Substitutions in a minibinder against putative pterin-4-alpha-carbinolamine dehydratase

The target was putative pterin-4-alpha-carbinolamine dehydratase, with this sequence: MKLSEENCRPIEKGERPLSGSEVQELSREVPGWAQRNAAIEREFSFKDFSEAMEFVNTVAGLAASEDHHPDISIMYNKVGLRLETHKIGGLSRNDFILAAKIDEMKAH

The starting minibinder had this sequence: SAMINIRLKKNDDGTPKVDLDMISPAGNRVIVHAKVIRYPSGAEKIEYTVDVEPNGIPTPEEVRDAVRLAKKDALTLLTTMMLND

Structure prediction before any mutation:
Amino acid sequence: MKLSEENCRPIEKGERPLSGSEVQELSREVPGWAQRNAAIEREFSFKDFSEAMEFVNTVAGLAASEDHHPDISIMYNKVGLRLETHKIGGLSRNDFILAAKIDEMKAH
Amino acid sequence: SAMINIRLKKNDDGTPKVDLDMISPAGNRVIVHAKVIRYPSGAEKIEYTVDVEPNGIPTPEEVRDAVRLAKKDALTLLTTMMLND
């Protein structure tokens, strides 16, 4: 089953972050996302601000439905997304599930 | 050129809220906190708080436009979250 077809699940307190090898394996499923400290990040580019904002609104709806939320920054026609699981101080499978779903939103 | 930072959050009762921090093309910073107020009746209302940090001496139109756009963006995000929650 593809990551994008999974659903995020509640993270329990005391749950451990993914190991480095788990992160490396999952990162193959989301090759556009780069690890930065305890997070994964990706920048998306659009024709203009209007299209960037439309994408952000779609991401917000997805995040609400999965109860897992990226940090979002918009600069002109570019959208930066950052995913991490603060509750465990690192990356969880949820970060990669949401990243995979977001990747499927973006058209070429 | 506009620059926006967005944090999607939830209130203690599980209703969504949005923090939006925008720098307008004129350089004025607008910070919007938008949240859902849920009443015991089941009714819901959206409430805003808005802070403005002007860049130099802006025109009244520059401030009004920046605030209007920031509030519109925050409302759209919050409504989208409510519909998908």

All structures and effects described here were predicted by a structural model, so they are plausible but have not been verified by measurement.

The first candidate carried I6E, in the binder's first strand. Ile6 lay against target Ile72, and their backbones were hydrogen bonded. Predicted affinity decreased sharply, and the starting design remained the reference, the best design so far and the basis for the next substitution. The model found no reliable bound arrangement for the variant. Glutamate probably paid too much to shed its water in a spot suited to a hydrophobic side chain.

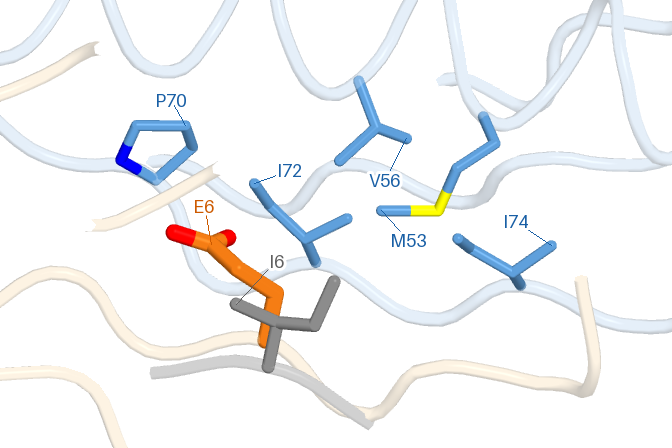
I6E is laid onto the earlier pose, with the old side chain in gray, the new one in orange, and target Met53, Val56, Pro70, Ile72 and Ile74 in blue. The close-ups each come from a single predicted structure, whose polar contacts are dashed; some don't hold up in repeat predictions, and the text doesn't count them.

N84T changed a residue at the end of the binder's helix, where Asn84 rested on target Gly61. This candidate was a poorer predicted binder and was dropped. Thr84 still touched Gly61 and even hydrogen bonded to its backbone, so the contacts did not explain the loss. One possibility is that threonine, which branches close to the backbone, suited the helix less well.

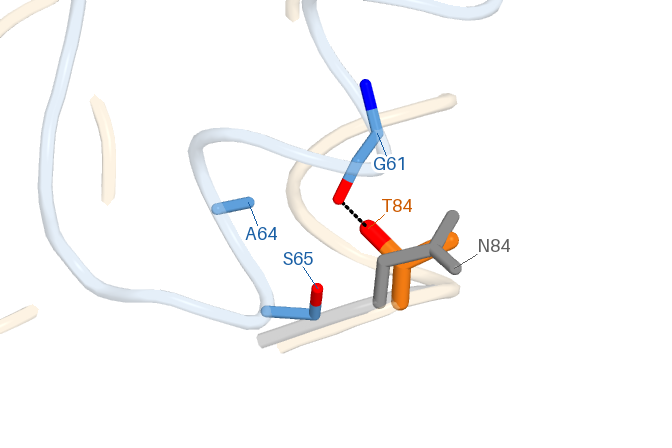
N84T is shown with target Gly61, Ala64 and Ser65.

K10E reversed a charge in the first strand, where binder Lys10 formed a salt bridge with target Asp67 and leaned on target His69. The substitution was predicted to be strongly deleterious and was not kept. The binder could no longer be placed with confidence, likely because an attraction to the negatively charged Asp67 had become a repulsion.

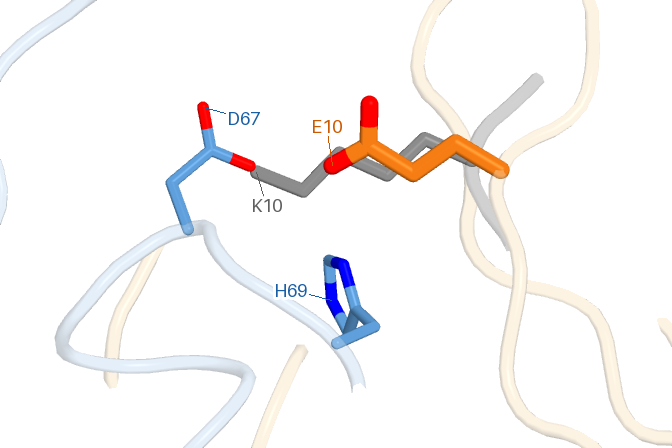
K10E is overlaid on the earlier pose beside target Asp67 and His69.

S1A removed the hydroxyl from the binder's N-terminal residue, which sat in a loop against target Tyr76. Predicted affinity increased, and this candidate became the reference. Ala1 only grazed Tyr76, so no new contact accounted for the gain. A shift in how the flexible terminus settled may have been responsible.

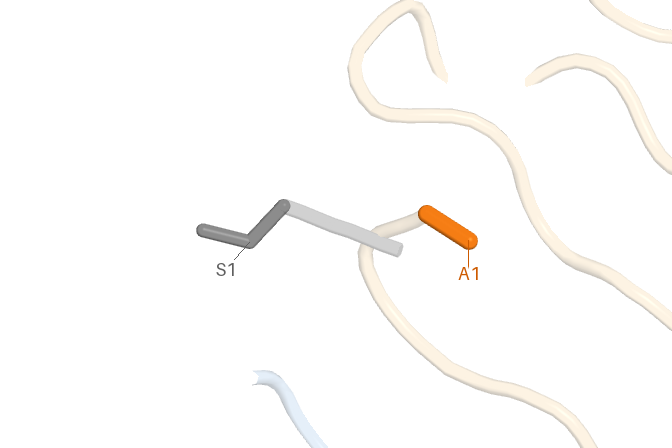
S1A is shown with the old binder laid onto the new pose and no target residue near enough to draw.

A2L enlarged the next residue of that loop. In the reference, binder Ala2 made only glancing contact with target Ile74, Met75 and Tyr76. The substitution was predicted to strengthen binding, and it joined S1A in the new reference. Leu2 packed against Tyr76, which suggested that the longer nonpolar side chain could cover aromatic surface that alanine's methyl group hardly reached.

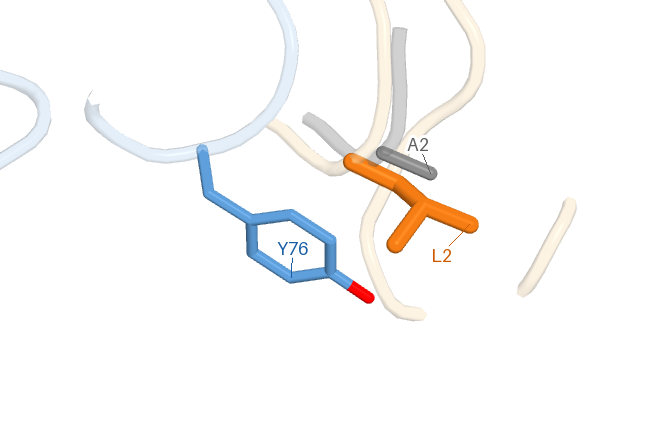
A2L is shown next to target Tyr76.

K9G removed a first-strand side chain from the binder that had no lasting contact with the target. It was predicted to be neutral, and the reference stood. Gly9 brushed target His69, while binder Arg7 stopped packing against target Asp71. Apparently neither that packing nor the Lys9 side chain contributed much.

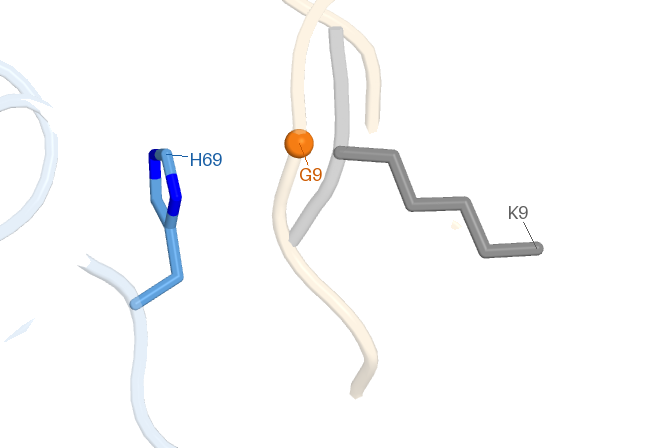
K9G is shown near target His69.

L2K put a charged residue in place of binder Leu2, the loop residue then resting on target Tyr76. This was computed to be highly unfavorable, so leucine stayed. No dependable complex emerged. Lysine has a long aliphatic stem, but its charged tip was probably a poor match for the largely nonpolar surface around the binder's terminus.

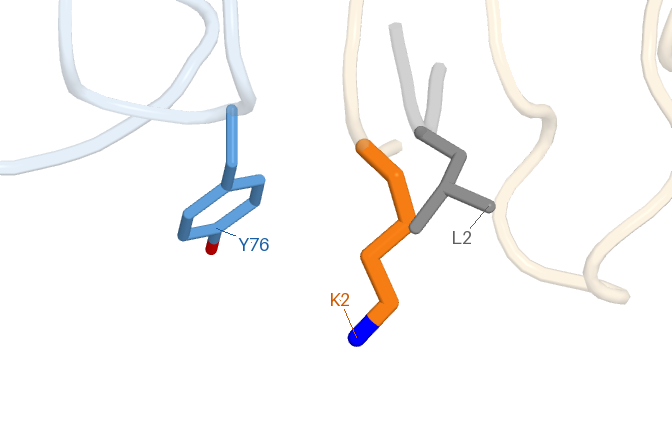
L2K is shown with target Tyr76.

L77H altered the face of the binder's helix, where Leu77 nestled among Met53, Val56 and Asn57 of a target helix. Predicted affinity decreased steeply, and the candidate was set aside. Its position on the target was uncertain. The flat, polar ring of histidine likely could not replace leucine against the greasy methionine and valine side chains.

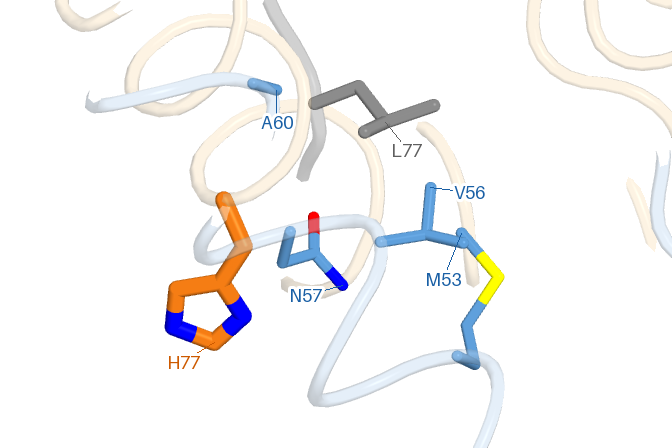
L77H is laid onto the earlier pose among target Met53, Val56, Asn57 and Ala60.

D85P replaced the binder's C-terminal residue, just past the helix, where Asp85 lightly touched target Ala64. It was predicted to weaken binding and was not carried forward. Pro85 skimmed target Ala64 and Ser65, and binder Arg7 lost its packing on target Asp71. That same loss had been tolerated with K9G, so the contacts offered no clear cause. Proline's rigid backbone may have disturbed the end of the helix.

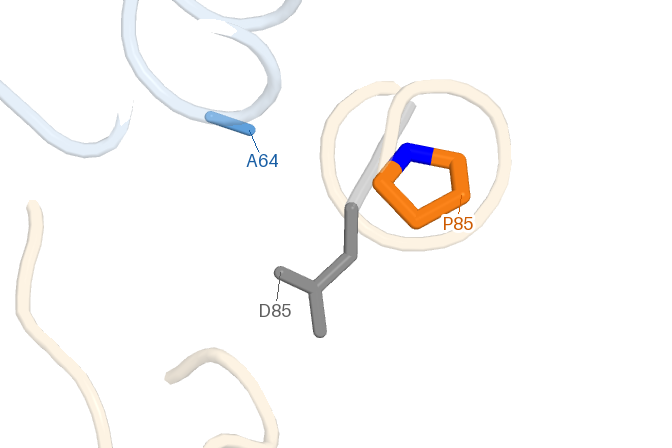
D85P is shown beside target Ala64.

A1S restored serine at the binder's N-terminus, where Ala1, now with Leu2 beside it, lay against target Phe49. The substitution was predicted to be beneficial and gave a new reference. Ser1 held no steady contact, but binder Leu2 moved its packing from target Tyr76 to Phe49. Serine may have left the phenyl ring free for leucine, a larger hydrophobic partner. Alanine had been favored here before A2L, so the preference at position 1 evidently depended on its neighbor.

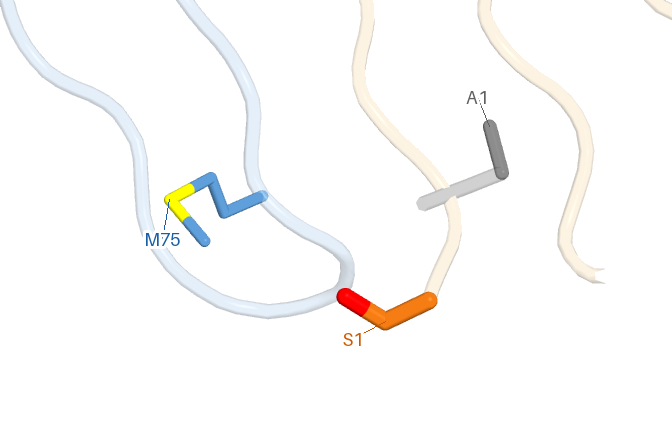
A1S is shown near target Met75, with the old binder laid onto the new pose.

K10G stripped the side chain from binder Lys10, which lay along target Asp67 and His69 and formed a salt bridge with the aspartate. The candidate was a far poorer predicted binder, and lysine was retained. The model could not settle on a bound position. Since glycine introduces no repelling charge, this result and K10E together suggested that the lysine's own interactions mattered, although glycine may also have loosened the strand.

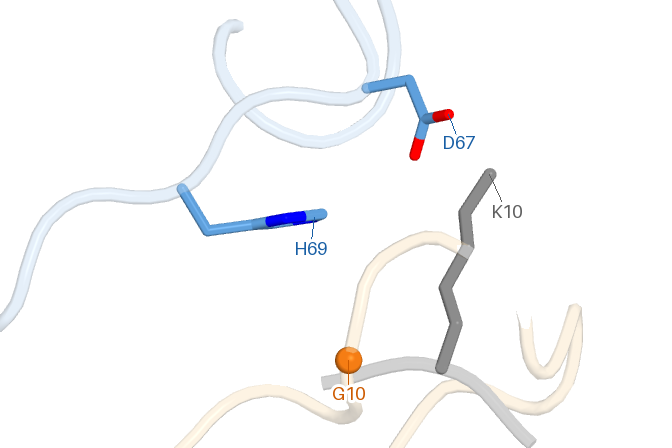
K10G is overlaid on the earlier pose with target Asp67 and His69.

D73T removed a charge from the binder's helix, where Asp73 touched target Met53. Predicted affinity was essentially unchanged, and the reference was kept. Thr73 still met Met53. Binder Thr80 gained packing and a hydrogen bond with target Asn57, while binder Leu77 lost its packing on Met53. These gains and losses along the helix may have canceled out.

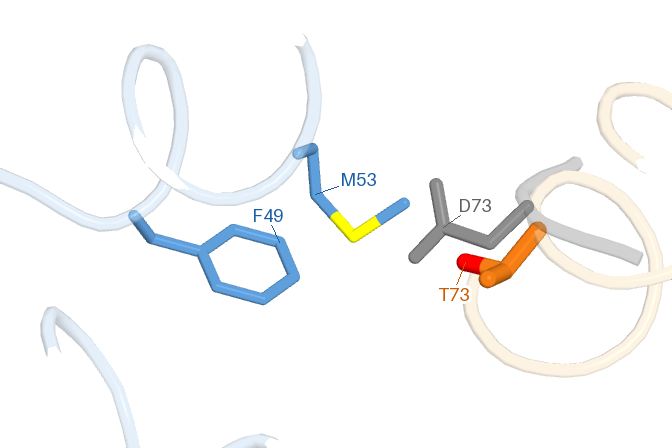
D73T is shown with target Phe49 and Met53.

N5I placed a nonpolar residue in the first strand, where binder Asn5 hydrogen bonded to target Ser73. The effect was computed to be neutral, so it was not adopted. Ile5 gave up the hydrogen bond and only grazed target Ile72. The bond was perhaps worth little in competition with water, or isoleucine's preference for strands made up for it.

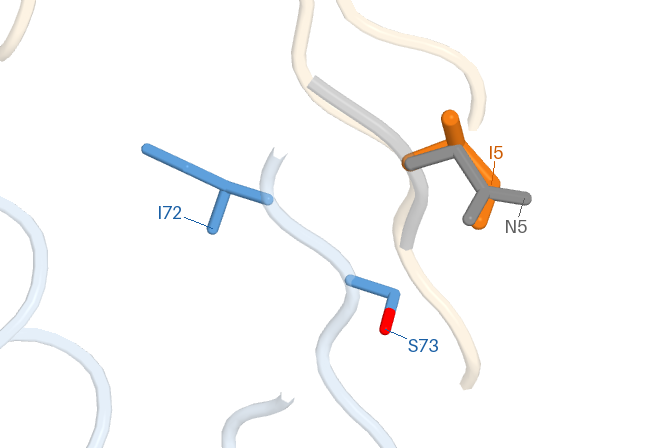
N5I is shown alongside target Ile72 and Ser73.

L8F introduced an aromatic ring at binder Leu8, a first-strand residue tucked among target Ala60, His69 and Ile72. It was predicted to weaken binding greatly, and the reference did not change. No trustworthy docking was obtained. Phenylalanine is hydrophobic too, so the likely trouble was fitting a larger, rigid ring into the space between the target's helix and strand.

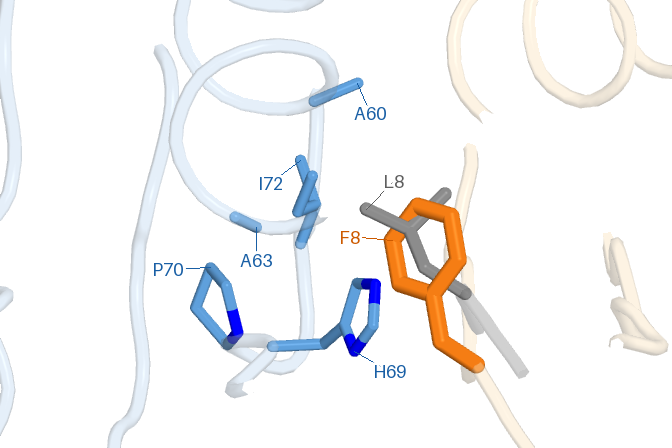
L8F is shown among target Ala60, Ala63, His69, Pro70 and Ile72.

R7F changed the adjacent strand residue, binder Arg7, which lay against target Asp71 and formed a salt bridge with it. This candidate was neither a better nor a poorer predicted binder, and arginine stayed. Phe7 found no lasting partner on the target. The salt bridge therefore seemed dispensable, possibly because it was more exposed to solvent than the one made by binder Lys10.

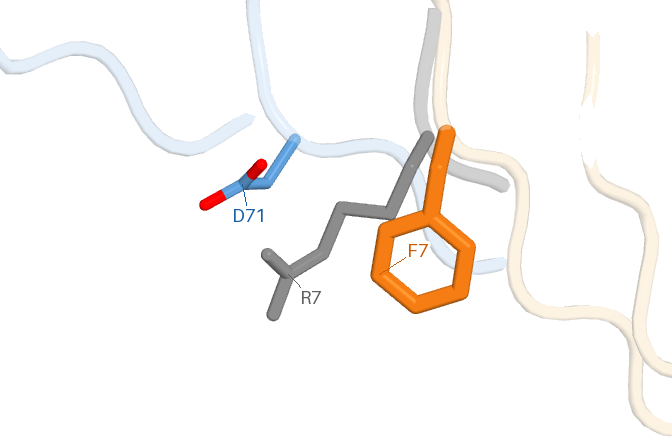
R7F is shown next to target Asp71.

M81Y substituted binder Met81, a helix residue that covered target Ala60 and Ala64. A large decrease in predicted affinity followed, and the candidate was discarded. The model gave no convincing placement for it. Flexible methionine can lie closely over small alanines, whereas tyrosine's stiff ring and hydroxyl probably could not be accommodated between the helices.

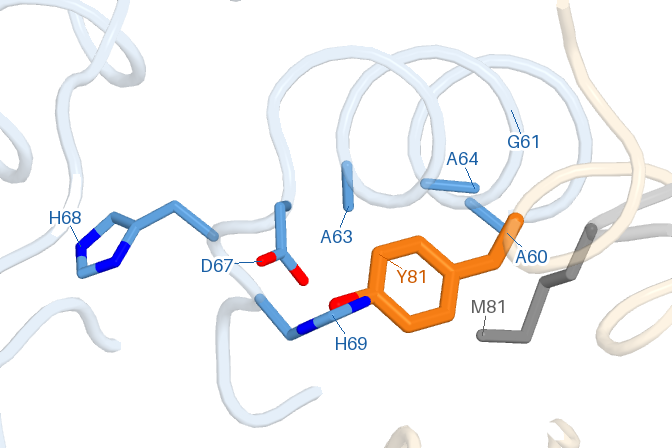
M81Y is laid onto the earlier pose with target Ala60, Gly61, Ala63, Ala64, Asp67, His68 and His69.

L77F placed a nonpolar ring at binder Leu77, the helix residue seated against target Met53, Val56 and Asn57. It was predicted to be severely deleterious, so leucine remained. As with histidine, the bound arrangement was left in doubt. Both a polar and a nonpolar ring had now fared badly, which pointed to a need for leucine's shape as well as its hydrophobicity.

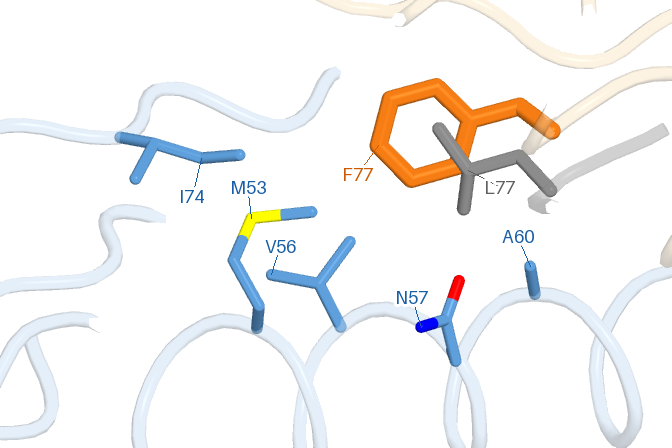
L77F is shown with target Met53, Val56, Asn57, Ala60 and Ile74.

T76S trimmed a methyl group from binder Thr76, a helix residue in only faint contact with target Asn57. Predicted affinity stayed about level, and the reference was retained. Ser76 hydrogen bonded to Asn57, as did binder Thr80. These bonds probably just replaced ones to water, leaving little net gain.

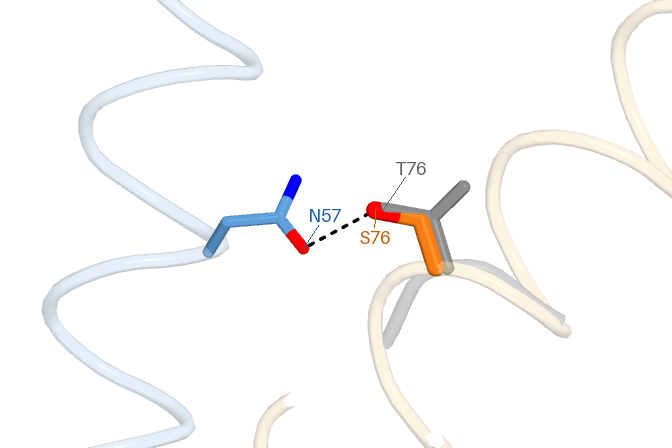
T76S is shown beside target Asn57.

The best design overall was the reference established by A1S: SLMINIRLKKNDDGTPKVDLDMISPAGNRVIVHAKVIRYPSGAEKIEYTVDVEPNGIPTPEEVRDAVRLAKKDALTLLTTMMLND

It was a far better predicted binder than the starting design. Because position 1 had returned to serine, A2L was the only net substitution. Binder Leu2 packed against target Phe49 while its backbone hydrogen bonded to that of target Tyr76.

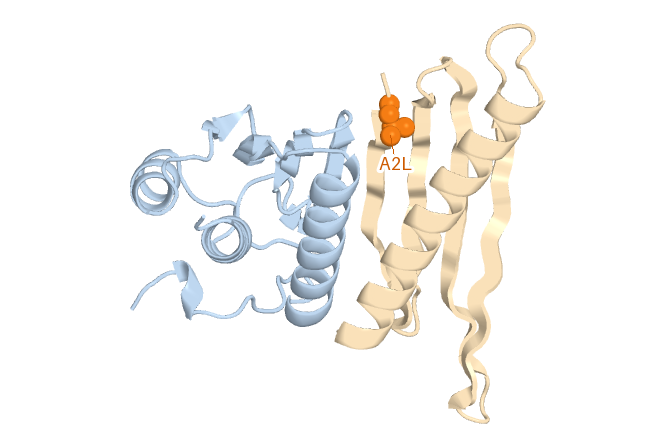
The whole final complex has the target in pale blue, the binder in pale orange and the side chain that differs from the start as orange spheres.

Against this target, the predictions favored a binder strand that paired with the target's strand, with binder Ile4 and Ile6 making backbone hydrogen bonds to target Ile74 and Ile72, and a binder helix lying along the target's helix. The side chains that appeared to carry the interface were mostly aliphatic. Leucine at binder position 2 covered target Phe49, together with binder Ile4 and Leu69, neither of which was varied. Binder Ile6 and Leu8 gathered around target Ile72, binder Leu77 fitted against target Met53 and Val56, and binder Met81 lay over target Ala60 and Ala64. The charge that mattered most was a positive one at binder position 10, facing target Asp67.

The predictions argued against lysine at binder position 2, glutamate at 6, aromatic rings at 8, 77 and 81, and loss of the lysine at 10. Threonine at 84 and proline at 85 carried smaller penalties, and serine was preferred to alanine at 1 once Leu2 was present. Binder positions 5, 7, 9, 73 and 76 tolerated the substitutions tried, and extra hydrogen bonds around the edge brought no predicted benefit. What the model favored was closely fitting nonpolar side chains, supported by the salt bridge to target Asp67.